Point mutations in a minibinder against Immunity protein 50

The target was Immunity protein 50 from Cyclobacteriaceae, possibly just one domain of it, with this sequence: MQENWTFEIGEEPLGNEMEIDDFLTARKKELGIFLSFYYKKQGAVAENVSVINTLLLDGKKSGKLTLSFNVVYFNACLAIHEQDHDKMVLKFKLDRENRKLDLIGPYWPEREMDEI

The site combined a helix bearing hydrophobic and charged side chains, neighbouring strands, and a loop with an exposed phenylalanine. A helical minibinder of 75 residues met it mainly through its second and third helices, and started as: HLSLKEVIQLVKNSLDKMLAELAKKLSKQYKKRAKELFDDLFGQFKQIAKKIKSPKQLAQEAKFFIRWMSNYLNQ

Predicted structure:
């Protein structure tokens, strides 16, 4: 599976890494939902999302960043472990003409359960 | 004692309220994705709940799941 989201860029300038960090930090609820699609099959969600290591590339038209977050499990019979800490490297593309930011997650092989 | 069906309905009602509250903070397209996530997590809860034989344990599990979802939304 691979999660890809397109964000509308309102009036945010997004001309440097700090402005991109600020834009995405303001949307950390959405980023939590984005990440949780990677962890839901483990019975978990992503919380406390932070944006780190943002790098603009290709003449400020694309880049990469890292999300840092907690993985919080709901295993009904095992309410002992509250969370693990994890990181995920994402790619992004800026379409400044159309005022869009595409956030592109990694590809994870879809394995619902062992098919055996 | 609440039946399995009644517990599942109470959990669903709680999740619908949480999703409505979350949706006030989300853009339109992400409201749909948030609902898809909640439906999947609720489906996982239903599978667990069907395996619980004790009405007391079922009620405890439902309360834990709701608290877990509520804590997630308050981040």

All structures and binding effects described here were predicted by computer, and none was measured in a lab. Each step was built on the running best, initially the starting design, and its mutations were kept only if they improved on it.

1. The first step was Y to K at position 72, in the binder's third helix. The tyrosine had hydrogen bonded to target S36 and rested on V45 and E47. With this mutation, engagement was predicted to be impaired, and it was dropped. The lysine formed a salt bridge with target E47 but lost S36 and V45, while binder F64 left target F74. A charge pair was probably poor compensation for the ring's packing.

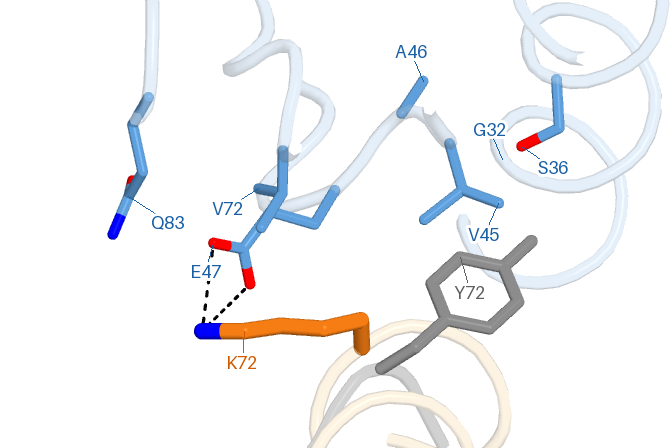
Y to K at position 72 near target S36, V45 and E47, with the old side chain gray, the new one orange and target residues blue. Here and below, any dashes link polar atoms that lie close in one sampled model; a bond that most other predictions lack is treated as absent in the text.

2. D to E at position 40 lengthened a second-helix side chain that formed a salt bridge with target K40. Predicted binding stayed about the same, so the aspartate remained. Glutamate kept the bridge but also approached the like-charged target E112, so its extra reach apparently offered no net benefit.

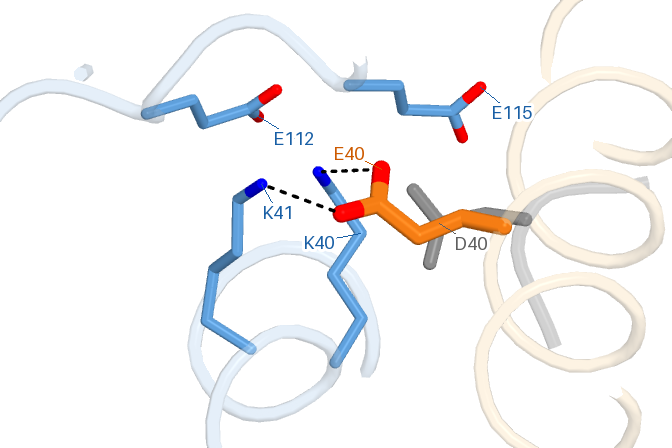
D to E at position 40, with target K40, K41, E112 and E115.

3. This step combined Y to W at position 30, E to R at position 36 and D to L at position 40. The tyrosine had touched target W5 and F7 and hydrogen bonded to the backbone of T6 and F7, while the acids met target F37 and K40, respectively. Once mutated, the binder was expected to grip more loosely than the running best. Tryptophan lost the backbone bonds, leucine lost the salt bridge, and the new arginine paired with target E3 in place of binder R33. Any of these could have contributed.

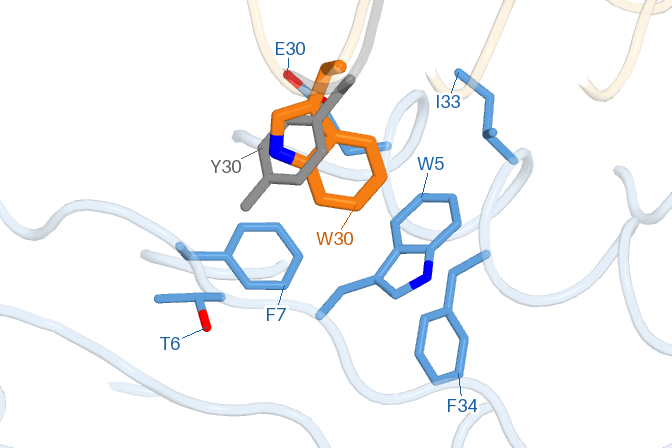
Y to W at position 30, with target W5, T6, F7, E30 and I33.

4. Q to Y at position 75 changed the binder's last residue, which lay against target E47 and hydrogen bonded through its backbone to target K29. Modelled engagement was preserved, and glutamine stayed. The tyrosine found no lasting partner and contacts shifted elsewhere, suggesting that this terminus contributed little.

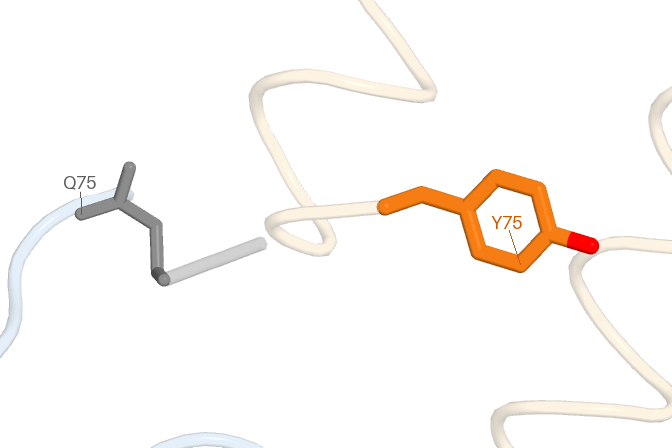
Q to Y at position 75, with the old binder laid onto the new pose and no target residue near enough to draw.

5. Y to D at position 30, L to I at position 37 and Q to D at position 75 came together. The leucine had sat among target I33, S36, F37 and K40, the tyrosine by W5 and F7, and the glutamine by K29 and E47. Predicted binding fell sharply. The binder could not be placed reliably, so no contacts were available to separate the effects of two new acids and a branched isoleucine.

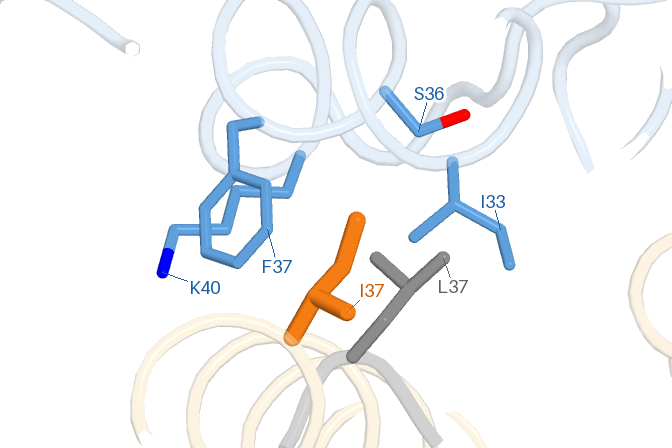
L to I at position 37, with target I33, S36, F37 and K40.

6. Next came L to A at position 37, D to P at position 40 and L to F at position 73. All three old residues had met the target helix: the first from I33 to K40, the second at K40 and the third through a backbone bond to K29. The computed grip was far looser than that of the running best, with no dependable binding geometry. Lost packing from alanine and helix distortion from proline were both plausible causes.

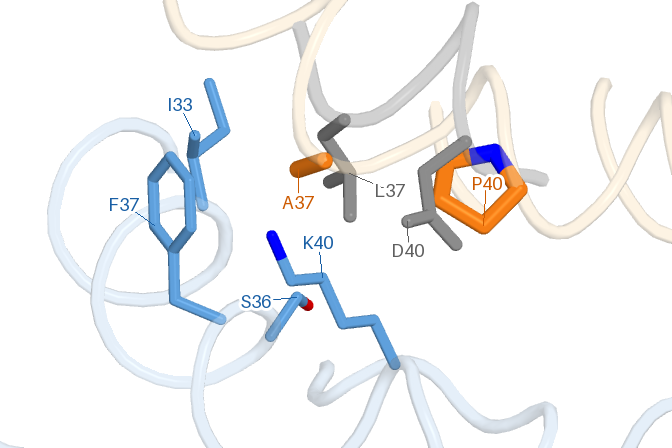
L to A at position 37 and D to P at position 40, with target I33, S36, F37 and K40.

7. L to E at position 37 was a single mutation of the leucine nestled against target I33, S36, F37 and K40. Engagement was predicted to be severely impaired. No trustworthy complex emerged, but burying a carboxylate against isoleucine and phenylalanine would probably be costly, even with a lysine nearby.

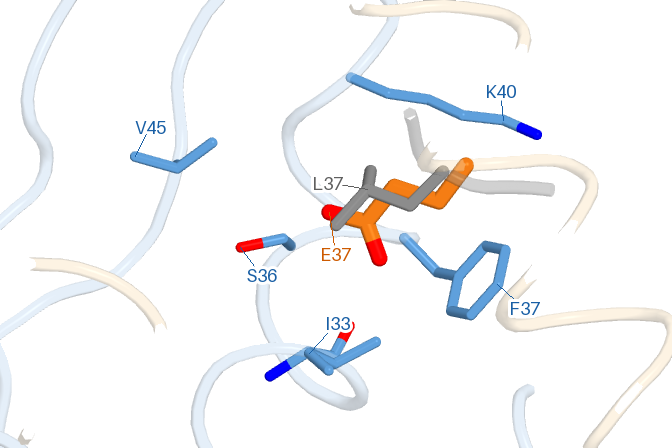
L to E at position 37, with target I33, S36, F37, K40 and V45.

8. D to S at position 40 replaced the acidic partner of target K40 with a small neutral residue. Computed binding held roughly level, and the mutation was not kept. Serine only grazed that lysine, so the salt bridge seemed dispensable, as charge pairs exposed to water often are.

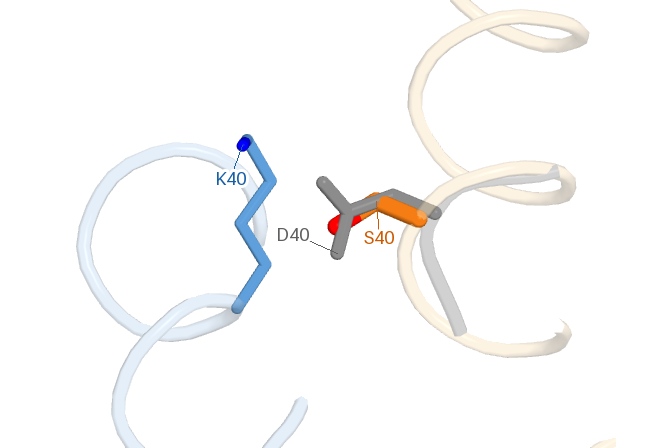
D to S at position 40, beside target K40.

9. This step made L to V at position 26, D to W at position 40 and W to Y at position 68. On the target, the leucine had touched E30 and I33, the aspartate K40, and the tryptophan A44, V45 and F74. The variant was expected to grip about as tightly as the running best, which stood. Valine lost steady contact, the new tryptophan lay on target K40, and tyrosine reached target V45, V72 and F74. Another aromatic apparently served at position 68, though gains and losses may have cancelled.

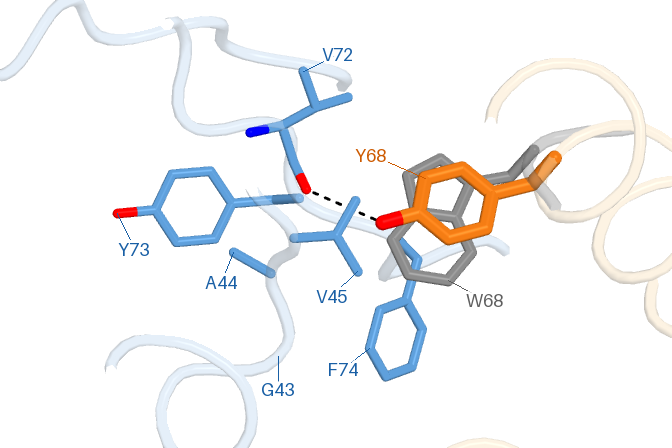
W to Y at position 68, with target A44, V45, V72 and F74.

10. L to E at position 41 altered a second-helix residue that leaned on target V45. With glutamate there, modelled engagement was greatly impaired. The binder's placement became uncertain, and a likely explanation was the cost of stripping water from a charge beside a nonpolar valine.

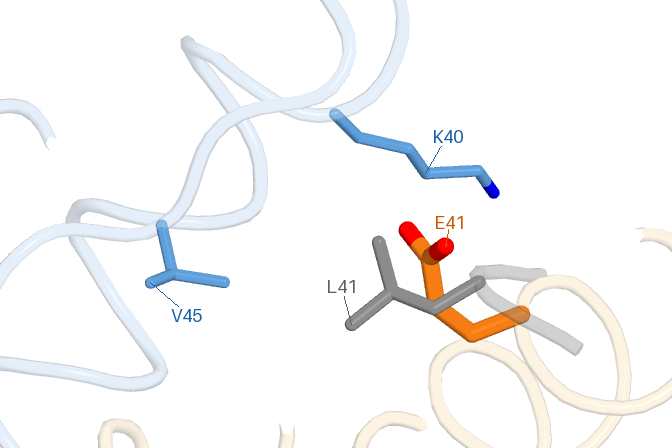
L to E at position 41, with target K40 and V45.

11. L to Q at position 41 put a neutral amide in place of the same contact with target V45. Predicted binding went down, though less than with glutamate, and again there was no reliable arrangement to inspect. Together, the two steps suggested that polarity was unwelcome here and charge more so.

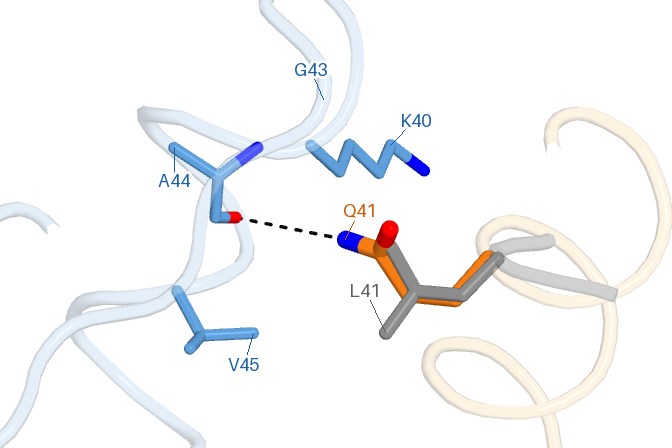
L to Q at position 41, with target K40, G43, A44 and V45.

12. E to W at position 36 exchanged a glutamate that rested against target F37. Afterwards, the modelled grip roughly matched the running best, still the starting design. Tryptophan touched the same phenylalanine and nothing more, as might be expected at the rim of an interface.

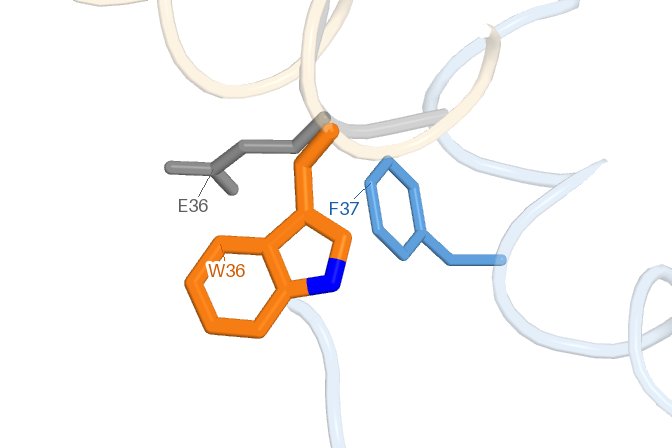
E to W at position 36, beside target F37.

13. F to N at position 64 removed a third-helix ring that contacted F74 and A79 in the target loop. Engagement was predicted to be enhanced, and this became the running best. Asparagine only brushed target F74, but binder W68 gained a hydrogen bond to the backbone of target V72, and binder Y72 reached target A46. The smaller residue may have let the helix settle more closely.

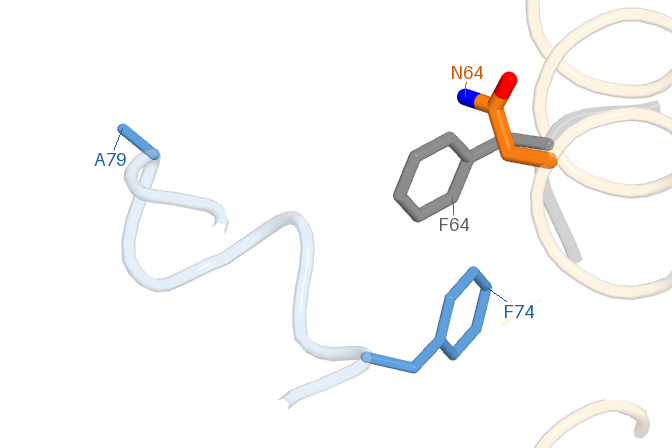
F to N at position 64, with target F74 and A79.

14. L to F at position 37 enlarged the side chain lodged among target I33, S36, F37 and K40. Computed binding dropped steeply, and leucine was retained. There was no convincing docked structure, but since phenylalanine is also hydrophobic, size or shape was the likely problem.

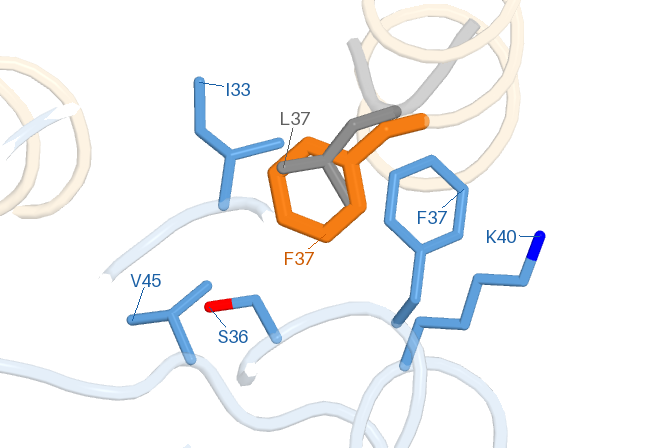
L to F at position 37, with target I33, S36, F37, K40 and V45.

15. Y to F at position 72 deleted a hydroxyl. In the running best, the tyrosine hydrogen bonded to target S36 and the backbone of G32 and I33, and touched G32, V45, A46 and E47. Once this mutation was made, the binder was predicted to grip far more tightly, and it became the running best. Phenylalanine lay against target G32, I33, V45 and A46. Burying the hydroxyl had probably cost more than its hydrogen bonds repaid.

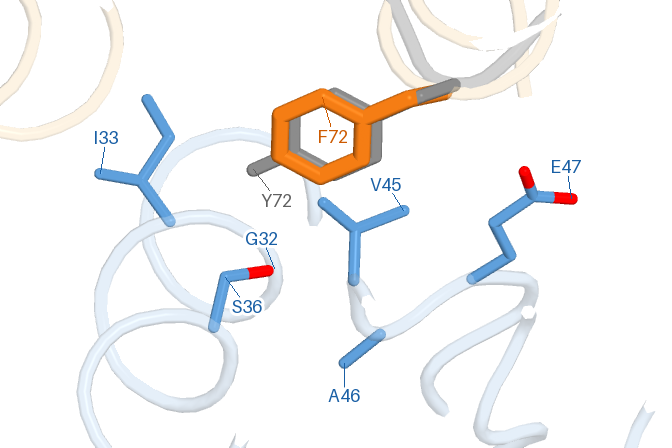
Y to F at position 72, with target G32, I33, S36, V45, A46 and E47.

16. L to P at position 37 again replaced the leucine contacting target I33, S36, F37 and K40. Predicted engagement was heavily impaired, and the mutation was discarded. Proline kept the other partners but lost target I33, and new contacts from neighbouring binder residues did not make up for it. It probably filled the space poorly and strained the helix too.

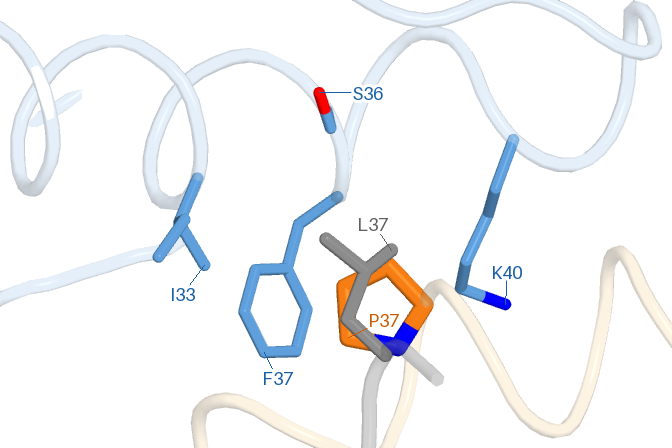
L to P at position 37, with target I33, S36, F37 and K40.

17. L to I at position 26, E to A at position 61 and L to A at position 73 were made together. At this point the old residues met target E30, F74 and K29, respectively, the last through a backbone hydrogen bond. Predicted binding went up, and all three were carried forward. Binder I26 touched target E30 and I33, binder A61 met target A76, and binder A73 hardly reached target K29. Binder L22, K25 and S27 also gained contacts with the target helix, so it may have seated better, but no single mutation could be credited.

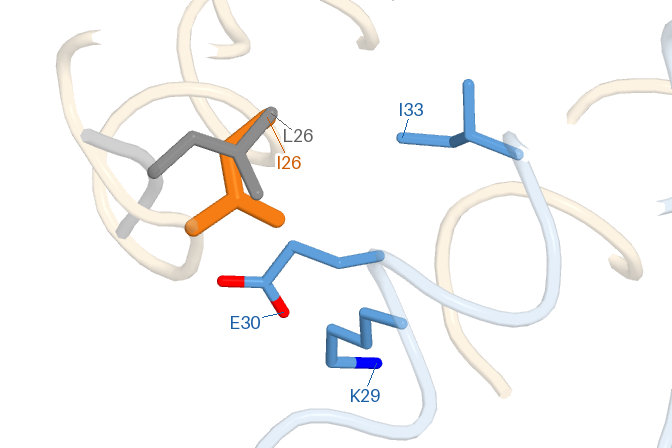
L to I at position 26, with target K29, E30 and I33.

18. Y to T at position 30 shrank a residue that lay on target W5 and F7 and bonded to the T6 backbone. The expected grip was about as tight as that of the running best, so tyrosine stayed. Threonine kept target W5 and hydrogen bonded to target E30, perhaps offsetting the lost contacts.

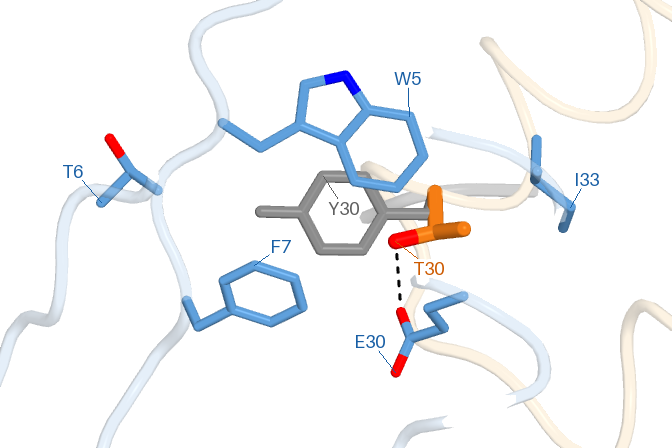
Y to T at position 30, with target W5, T6, F7, E30 and I33.

19. D to E at position 40 revisited the salt bridge to target K40 in the newer background. Computed binding stayed put, and the mutation was not adopted. Glutamate made the same bridge, suggesting again that length mattered little here.

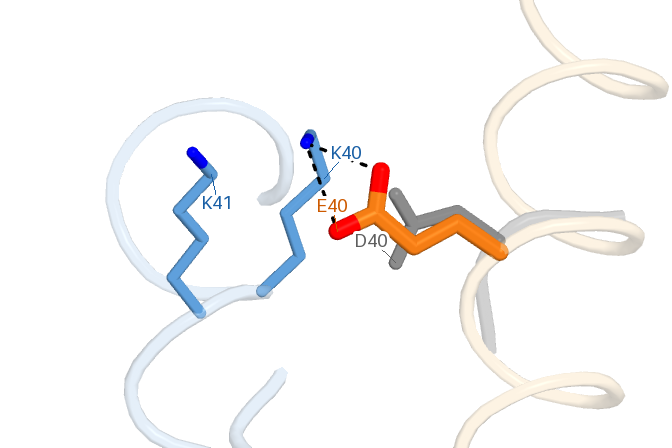
D to E at position 40, with target K40 and K41.

The best design overall came from step 17 and was predicted to bind far better than the start. It carried I26, A61, N64, F72 and A73, giving this sequence: HLSLKEVIQLVKNSLDKMLAELAKKISKQYKKRAKELFDDLFGQFKQIAKKIKSPKQLAQAAKNFIRWMSNFANQ

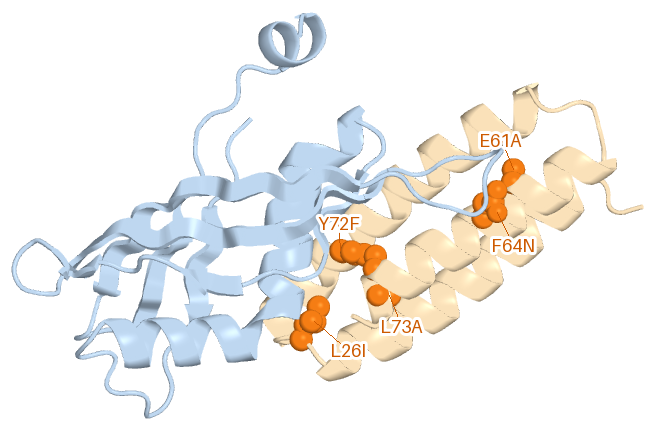
The final complex, with the target pale blue, the binder pale orange and side chains that differ from the start as orange spheres.

For this target, the predictions favored a closely fitted hydrophobic centre. Binder position 37 needed leucine against target I33 and F37, since every design that replaced it fared far worse. Position 41 preferred leucine to polar or charged residues. Position 72 did best with phenylalanine against target G32, I33 and V45, ahead of tyrosine and lysine. An aromatic at position 68 spanned target V45 and F74, though no other kind of side chain was tried there.

Beside the target loop, the predictions favored asparagine over phenylalanine at binder position 64, and in the final model it hydrogen bonded to the backbone of target N75, A76 and L78. Binder I26, A61 and A73 were supported only as a group, while positions 30, 36, 40 and 75 tolerated the single mutations tried without gaining from them. The things to avoid, by these predictions, were charge at positions 37, 41 and 72, any reshaping of binder L37, and proline in the second helix.